# Side-chain replacements in a minibinder against adenylate kinase

The target is adenylate kinase isoenzyme 1 from Strongyloididae.

Target sequence: MSLSYGLRDHNIIAIVGGPGAGKKTQCEKFCKKLNYTYVNTGDLLRIELTKDSPRANEIRKLMASNLLVPRDYIENIIMTTMIDSVQGGTKGFILDGYPRDTAQAESFQKKFKPFKRIIYLDVSTPTLTRRLLDKGRATGRNDLTDDVVQRRLRNFKEITMPFVESYKKKGTCVSVNGENTEDAVSNDIEKLLN

Starting binder: MSNRERAIELARRYTRLIDAGDRAGIEAIREELLELAPDNAVAHVVLIVSLSPNPEDIDVEIDEETESLVVYDEDGDELLRLPLDAKPPR

Folding the sequences together gives this model.
């Protein structure tokens, strides 16, 4: 049975961009304006890590019994969040942190519904590098070195960019220049969602 | 080796597997984490992190100075700081 029946009237948007691209800042601003729900996998992970979670305990028991494929864990959390938000009156969704590759995108669309749009927030590698190193210094992370930053950016380029390029060819993914001012980026995103 | 020491070693091994891009090793370590997680908060946290959609974007570190397991998101923001002797969730 399709799990998309509760979501049939809601557009589902994905945002994709390298680490440091500014996705969260843009999505939170836009979602407040339009009564969209921002679904960020980092935020969901924080909740799962910091609270007693019957869902995590249940999934762990099912994995021990070989009854649940581990790859479904995050999709179930995303689905639950989206369904709860429909009951709360949301008008749409922006997903950040998922999907990050073609396999994830195809799995989501098969289980739920097609993405209305995938937004690639395009920021150059030198700018992403600078932003991540500056963030590490500002937060006192001595271990966020240039080597760590370069590994993350290489992983984005090698794993996520092929997905972005594939969906651009399909017409679903559209680039937004993420090096523009915060307001200009927000205006460009808003135009894509109207 | 005690379960506490084993969980700390697994957290360090997990970080090395992530840095190497070793997906098969990450799948294998989940079985060890699953065994320890009911009784060990460090193993529980690393298990949940390993199940995120892109675990390569999450940093798991042992902070020796505060004797904590620390989890960071892709932008370097702290998601969790957990004492190494923390009790598992109920």
């Amino acid at each position: 049975m399709s799990l998309s029946y509760g979501l049939r009237d809601h557009n589902i948007i994905a945002i994709v961009g390298g680490p440091g691209a500014g996705k969260k800042t843009q999505c939170e601003k836009f979602c407040k304006k339009l009564n969209y729900t921002y679904v960020n996998t980092g935020d969901l992970l924080r909740i799962e890590l910091t609270k007693d979670s019957p869902r995590a305990n249940e999934i762990r028991k099912l994995m021990a019994s070989n009854l649940l494929v581990p790859r479904d864990y995050i999709e179930n959390i995303i689905m639950t969040t989206m369904i709860d938000s429909v009951q709360g009156g949301t008008k749409g969704f922006i997903l950040d942190g998922y999907p990050r590759d073609t396999a994830q995108a195809e799995s989501f669309q098969k289980k739920f519904k097609p993405f209305k749009r995938i937004i690639y927030l395009d920021v150059s590698t030198p700018t992403l590098t600078r932003r991540l190193l500056d963030k590490g210094r500002a937060t006192g992370r001595n271990d966020l070195t240039d080597d760590v930053v370069q590994r993350r950016l290489r992983n984005f380029k090698e794993i996520t960019m092929p997905f972005v390029e594939s969906y651009k060819k399909k017409g679903t993914c559209v680039s937004v220049n993420g090096e523009n001012t915060e307001d200009a980026v927000s205006n460009d995103i808003e135009k894509l969602l109207n | 080796m005690s379960n506490r020491e084993r969980a700390i070693e697994l957290a360090r091994r997990y970080t090395r597997l992530i840095d190497a891009g070793d997906r098969a090793g990450i799948e294998a370590i989940r079985e060890e984490l699953l065994e320890l997680a009911p009784d060990n908060a460090v193993a529980h946290v690393v298990l949940i992190v390993s199940l995120s959609p892109n675990p390569e974007d999450i940093d798991v570190e042992i902070d020796e100075e505060t004797e904590s397991l620390v989890v960071y998101d892709e932008d370097g923001d702290e998601l969790l700081r957990l004492p190494l002797d923390a009790k598992p969730p109920r």

All structures and effects on binding described here come from computation, not experiment.

## Helix 3, the acidic loops and the tail

The first mutant combines D19F, L51E and E56F in the binder, and predicted binding is weaker than for the starting design, which remains the baseline. Phe19, on helix 1, trades a salt bridge with target Arg151 for contact with target Asp147. On helix 3, Leu51 nestles against the target's Met63, Pro70 and Tyr73, whereas Glu51 keeps only Pro70. Phe56, in a loop, gains a backbone hydrogen bond to Arg151. The lost ion pair and the charge on a hydrophobic patch are both plausible costs, but they cannot be separated here.

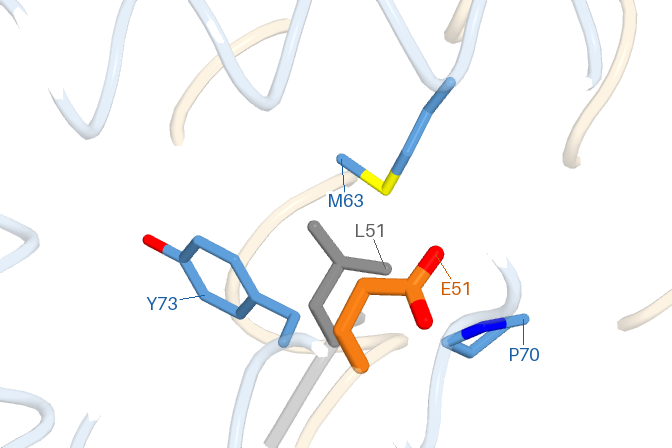
L51E beside target Met63, Pro70 and Tyr73, with the old side chain gray, the new one orange and target residues blue. Only one of the repeated predictions is pictured each time, with dashes for its possible hydrogen bonds; the discussion ignores those that don't recur across predictions.

P89R, in the binder's tail, leaves predicted affinity about the same. Proline only grazes target Asp52, while arginine rests against it without forming a salt bridge. The baseline keeps proline.

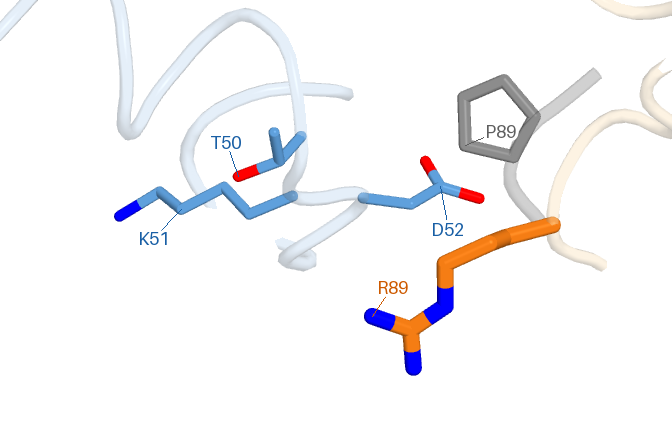
P89R near target Thr50, Lys51 and Asp52.

With the loop replacements N54T, E56S and D75W, the modelled interface deteriorates. Thr54 hydrogen-bonds to target Arg100 but gives up the bond Asn54 makes to the target backbone at Gly97. Ser56 adds hydrogen bonds to target Arg151 and Asn155. Trp75 lies against target Gly20, Leu132 and Lys135, losing the aspartate's bond to the Gly20 backbone, and the binder's Asp59 also loses its salt bridge with target Arg141. The new contacts apparently fail to repay these polar losses, and all three replacements are dropped.

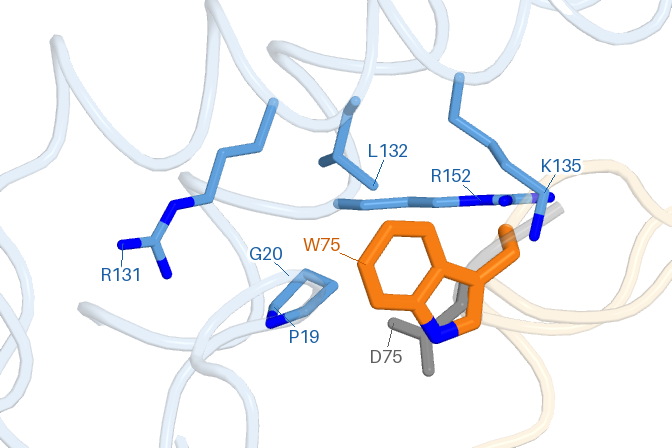
D75W among target Pro19, Gly20, Arg131, Leu132, Lys135 and Arg152.

R90K, at the binder's C-terminus, makes no clear difference to predicted binding. Arginine hardly reaches target Asp52, whereas lysine makes backbone hydrogen bonds with target Asp52 and Asn57. Such bonds may be worth little at a chain end, and the baseline stands.

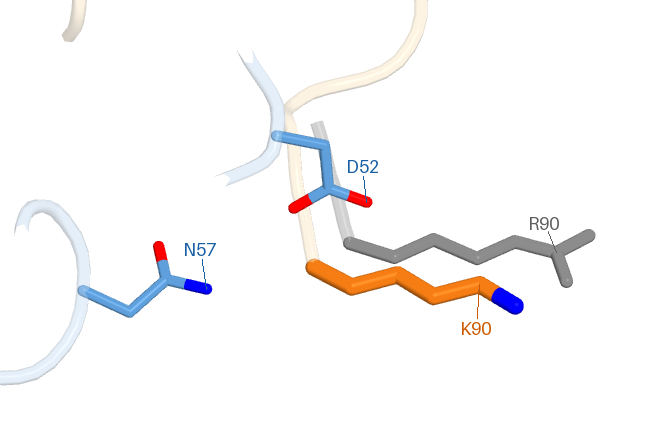
R90K near target Asp52 and Asn57.

Predicted affinity also holds steady with H44R on helix 3. Histidine just brushes target Ala56, while the longer arginine hydrogen-bonds to the target backbone at Glu48, Leu49 and Lys51. The cost of immobilizing a flexible side chain may offset these bonds. His44 stays.

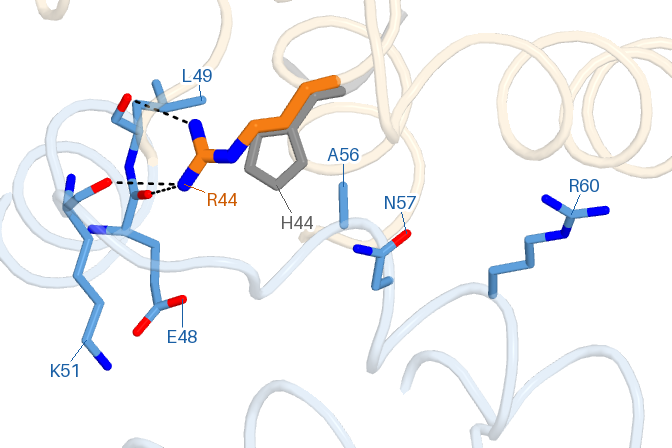
H44R with target Glu48, Leu49, Lys51, Ala56, Asn57 and Arg60.

D77Y is expected to reduce affinity. The binder's Asp77, in a loop, forms a salt bridge with target Lys135. Tyrosine still touches the lysine but cannot complement its charge, which probably explains the loss. The baseline retains aspartate.

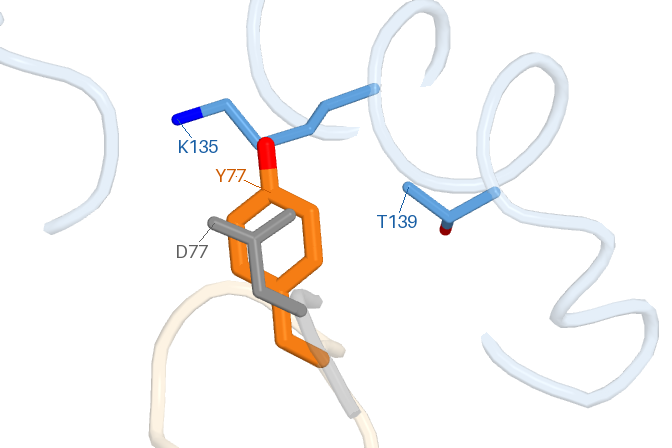
D77Y near target Lys135 and Thr139.

## Helices 2 and 3 and the neighbouring strands

Together, P38E, I48A and E61R leave the modelled interface about as good as before. In its loop, Glu38 loses the proline's contact with target Arg60. Ala48, on helix 3, is too short to keep the isoleucine's packing against target Glu48, Leu49 and Tyr73. On strand 1, the charge reversal swaps partners: Glu61 pairs with target Arg141 and sits close to the like-charged Asp143, while Arg61 does the opposite. The contacts do not show why the lost packing is tolerated, and the mutant is not kept.

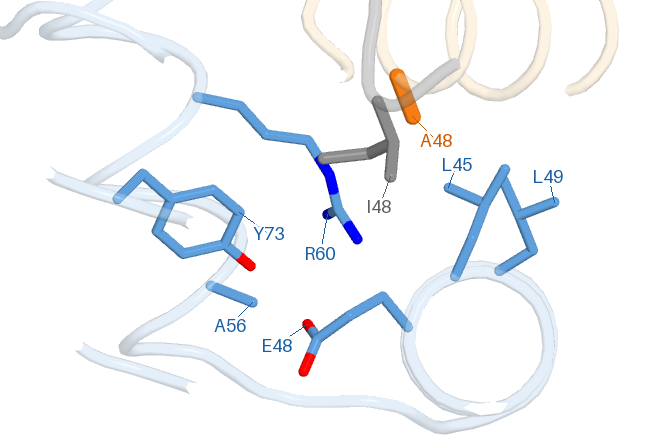
I48A with target Leu45, Glu48, Leu49, Ala56, Arg60 and Tyr73.

E56L, in the loop after helix 3, is expected to enhance affinity. Glutamate makes only glancing contact with target Arg151 and Asn155, while Leu56 has a backbone hydrogen bond to Arg151. Shedding a charge that has no firm partner may help the loop settle, although the contacts explain the gain only partly. Phe56 and Ser56 make the same backbone bond, but their accompanying replacements obscure their own effects. This mutant becomes the baseline.

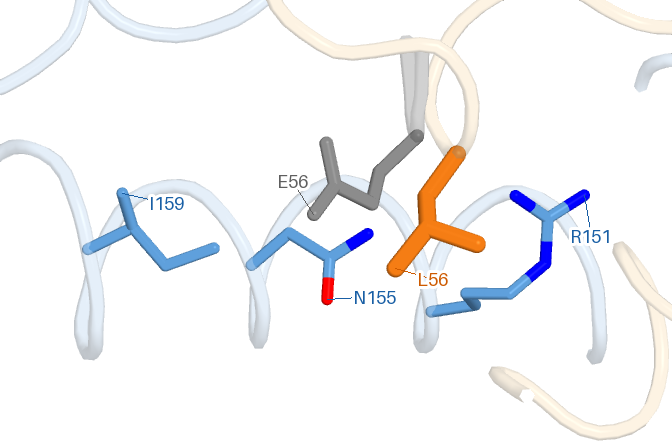
E56L near target Arg151, Asn155 and Ile159.

L80I, on strand 3, has no appreciable effect on predicted binding. Isoleucine preserves the leucine's contact with target Leu49 and adds Thr50. Either aliphatic side chain seems to suit this surface, and Leu80 is retained.

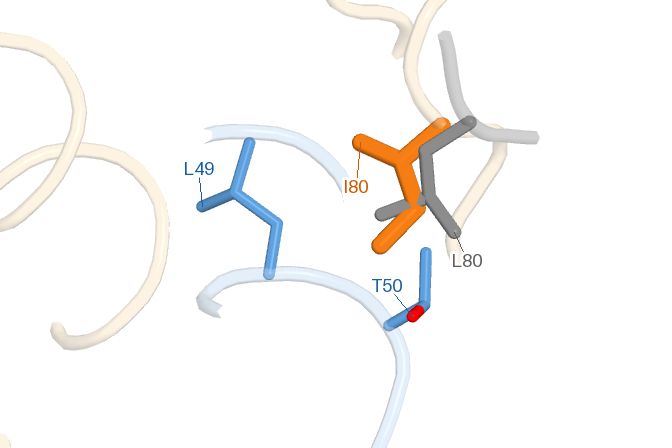
L80I against target Leu49 and Thr50.

With R23N on helix 2, predicted affinity is essentially unchanged. Arginine scarcely touches target Ile159 and asparagine has no lasting partner, so there is probably little to lose. The baseline stays.

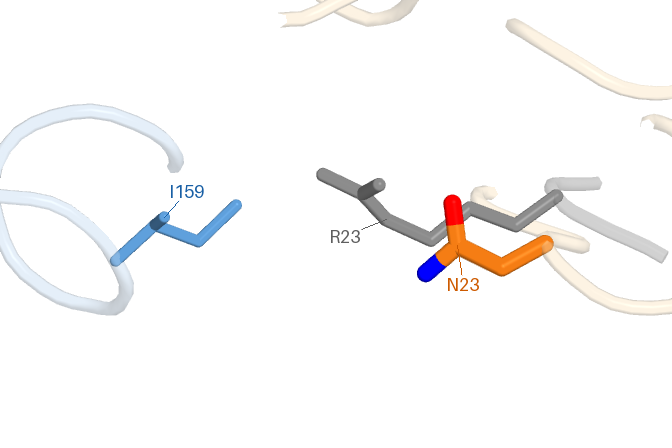
R23N near target Ile159.

## The loops beside the target's arginines

The mutant carrying T15S, N40H and G76M is level with the baseline in predicted binding. Binder positions 15 (helix 1) and 40 (a loop) make no persistent target contact before or after. In another loop, Met76 keeps the glycine's backbone hydrogen bond to target Arg141 and extends onto target Leu144, Val148, Val149 and Arg152. This attractive-looking hydrophobic packing brings no net gain, for reasons the contacts do not reveal. None of the three is adopted.

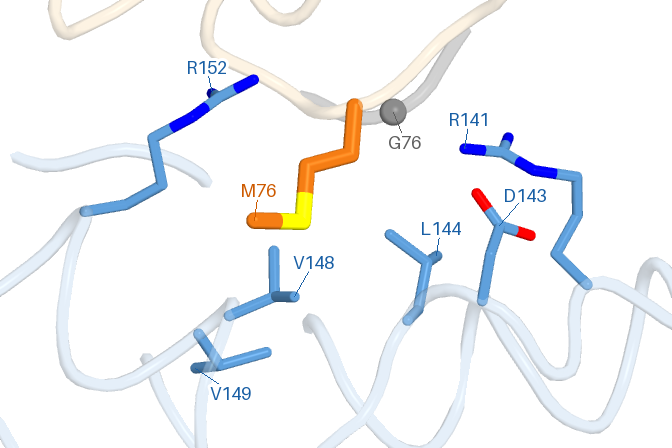
G76M among target Arg141, Asp143, Leu144, Val148, Val149 and Arg152.

Predicted affinity decreases with D57N. The binder's Asp57, in the loop before strand 1, forms a salt bridge with target Arg100, whereas asparagine lies against target Arg152 instead. Because the two side chains are nearly the same size, the missing charge is the likely cause. Asp57 remains.

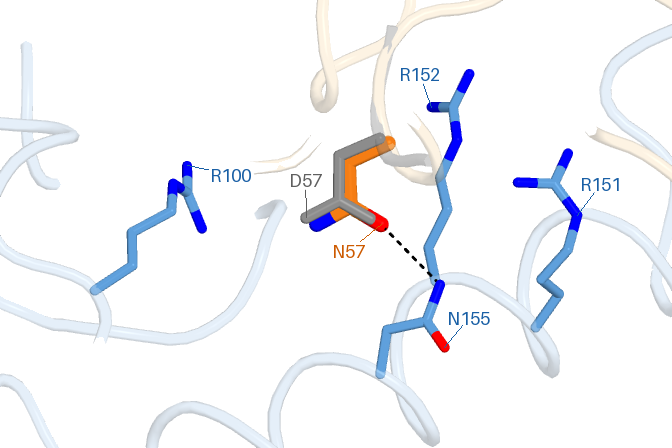
D57N with target Arg100, Arg151, Arg152 and Asn155.

## The face toward target Leu49, Arg60 and Arg141

V45A, on helix 3, is expected neither to help nor to hurt. Valine sits against target Leu49, which alanine barely reaches. The binder's Ile48 and Leu80 may cover that leucine well enough already. The baseline keeps valine.

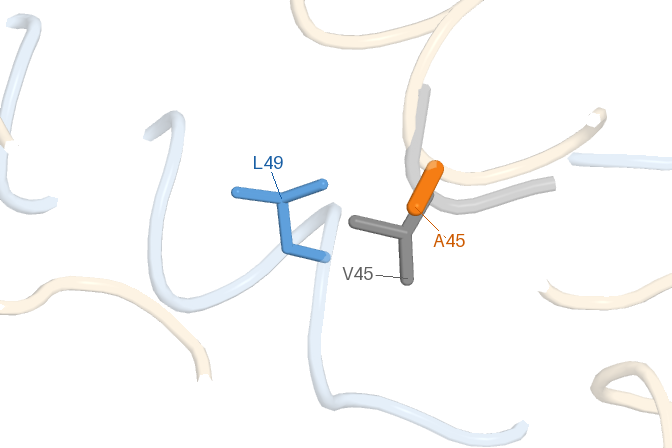
V45A beside target Leu49.

With L79I, L80F and P89R together, predicted affinity increases. On strand 3, Ile79 keeps the leucine's contact with target Leu45 and adds Arg46, while Phe80 spreads from target Leu49 onto Thr50. In the tail, Arg89 still touches target Asp52 but loses the backbone hydrogen bonds that Pro89 makes with target Ser53 in this baseline. Fuller coverage of the target helix is a plausible explanation. However, P89R alone is neutral in the starting design and Ile80 reaches Thr50 without benefit, so no single replacement or contact can take the credit. All three enter the baseline.

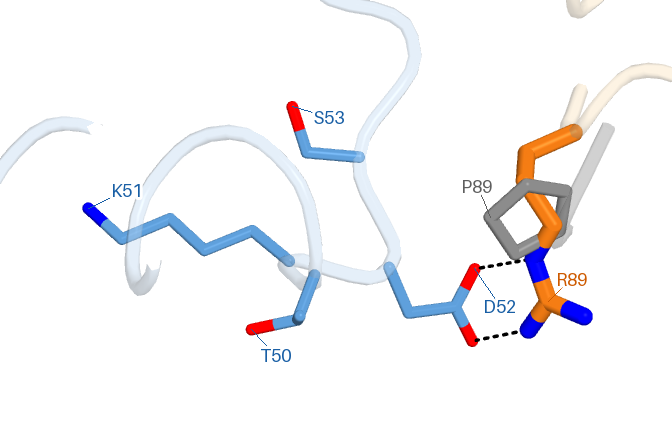
P89R near target Thr50, Lys51, Asp52 and Ser53.

The combination of P38V, D59Y and Y72E is expected to hurt binding. Val38 shifts the loop's contacts from target Asn57 and Arg60 to Met63 and Ala64. On strand 1, Tyr59 merely leans on target Arg152, giving up the aspartate's salt bridges with Arg141 and Arg152. On strand 2, Glu72 takes over those bridges, and the unfavorable proximity to target Asp143, in place of the tyrosine's packing on Arg141. The binder's Arg30 and Leu34 also lose touch with target Pro70 and Arg60, respectively. Either the relocated charge or the disturbed packing could be responsible, and the baseline is unchanged.

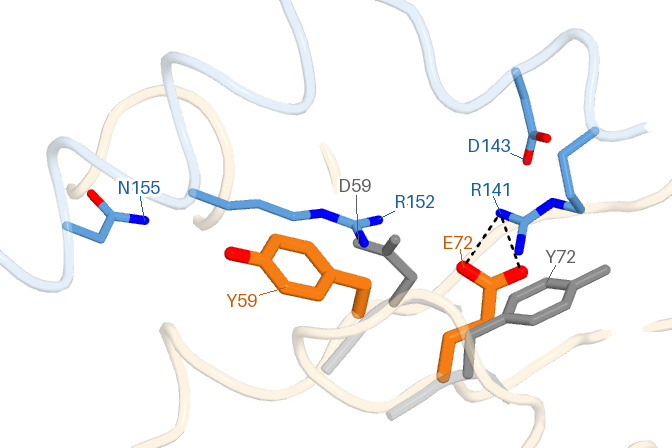
D59Y and Y72E with target Arg141, Asp143, Arg152 and Asn155.

H44F, on helix 3, makes predicted binding weaker. In this baseline, histidine fits against target Arg55 and Ala56, whereas phenylalanine contacts Ala56 and Arg60. Meanwhile the binder's Arg30, Leu34 and Pro38 come away from target Pro70, Arg60 and Asn57, respectively. Since arginine is tolerated here in the starting design, the trouble may be a rigid, nonpolar ring displacing its neighbours rather than size alone. His44 is kept.

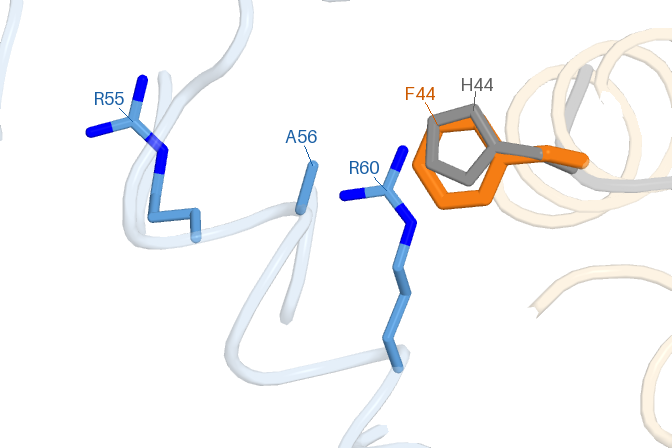
H44F near target Arg55, Ala56 and Arg60.

## The interface as a whole

The best design carries E56L, L79I, L80F and P89R. Its predicted binding is far stronger than that of the starting design, and its interface is modelled with confidence.

Final binder: MSNRERAIELARRYTRLIDAGDRAGIEAIREELLELAPDNAVAHVVLIVSLSPNPLDIDVEIDEETESLVVYDEDGDEIFRLPLDAKPRR

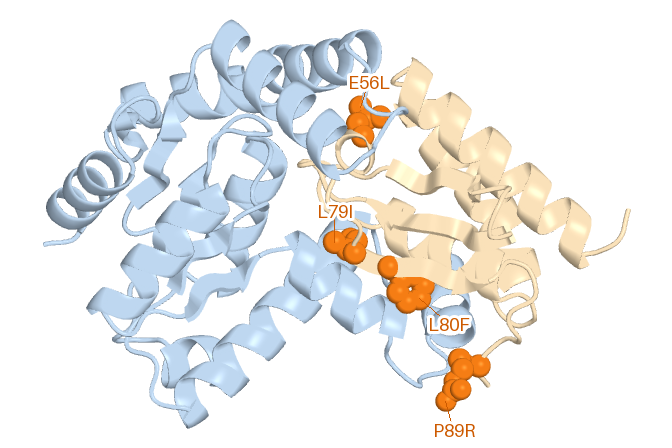
The whole final complex, with the target pale blue, the binder pale orange and side chains that differ from the start as orange spheres.

The predictions favor acidic binder residues facing the target's basic side chains. Asp57 with target Arg100 and Asp77 with target Lys135 are the best supported, since removing either charge alone weakens predicted binding. Binder Asp19 (with target Arg151), Asp59 (Arg141 and Arg152) and Asp75 (the Gly20 backbone) also look worth keeping, though they are replaced only in combinations. Binder Glu74 pairs with target Lys23 and Arg100 but is untested. At position 56, where glutamate finds no salt bridge, leucine is preferred.

The other side of the interface favors hydrophobic side chains: binder Ile79 and Phe80 along the target helix from Leu45 to Thr50, Leu51 against target Pro70 and Tyr73, and Leu34 and Pro53 packing alongside. Polar residues are tolerated at binder position 44, and positions 23, 45 and 90 show some latitude. The predictions argue against neutralizing paired aspartates, against phenylalanine at 44 and, less certainly, against a charge at 51. They also show that added contacts alone do not ensure a better modelled interface.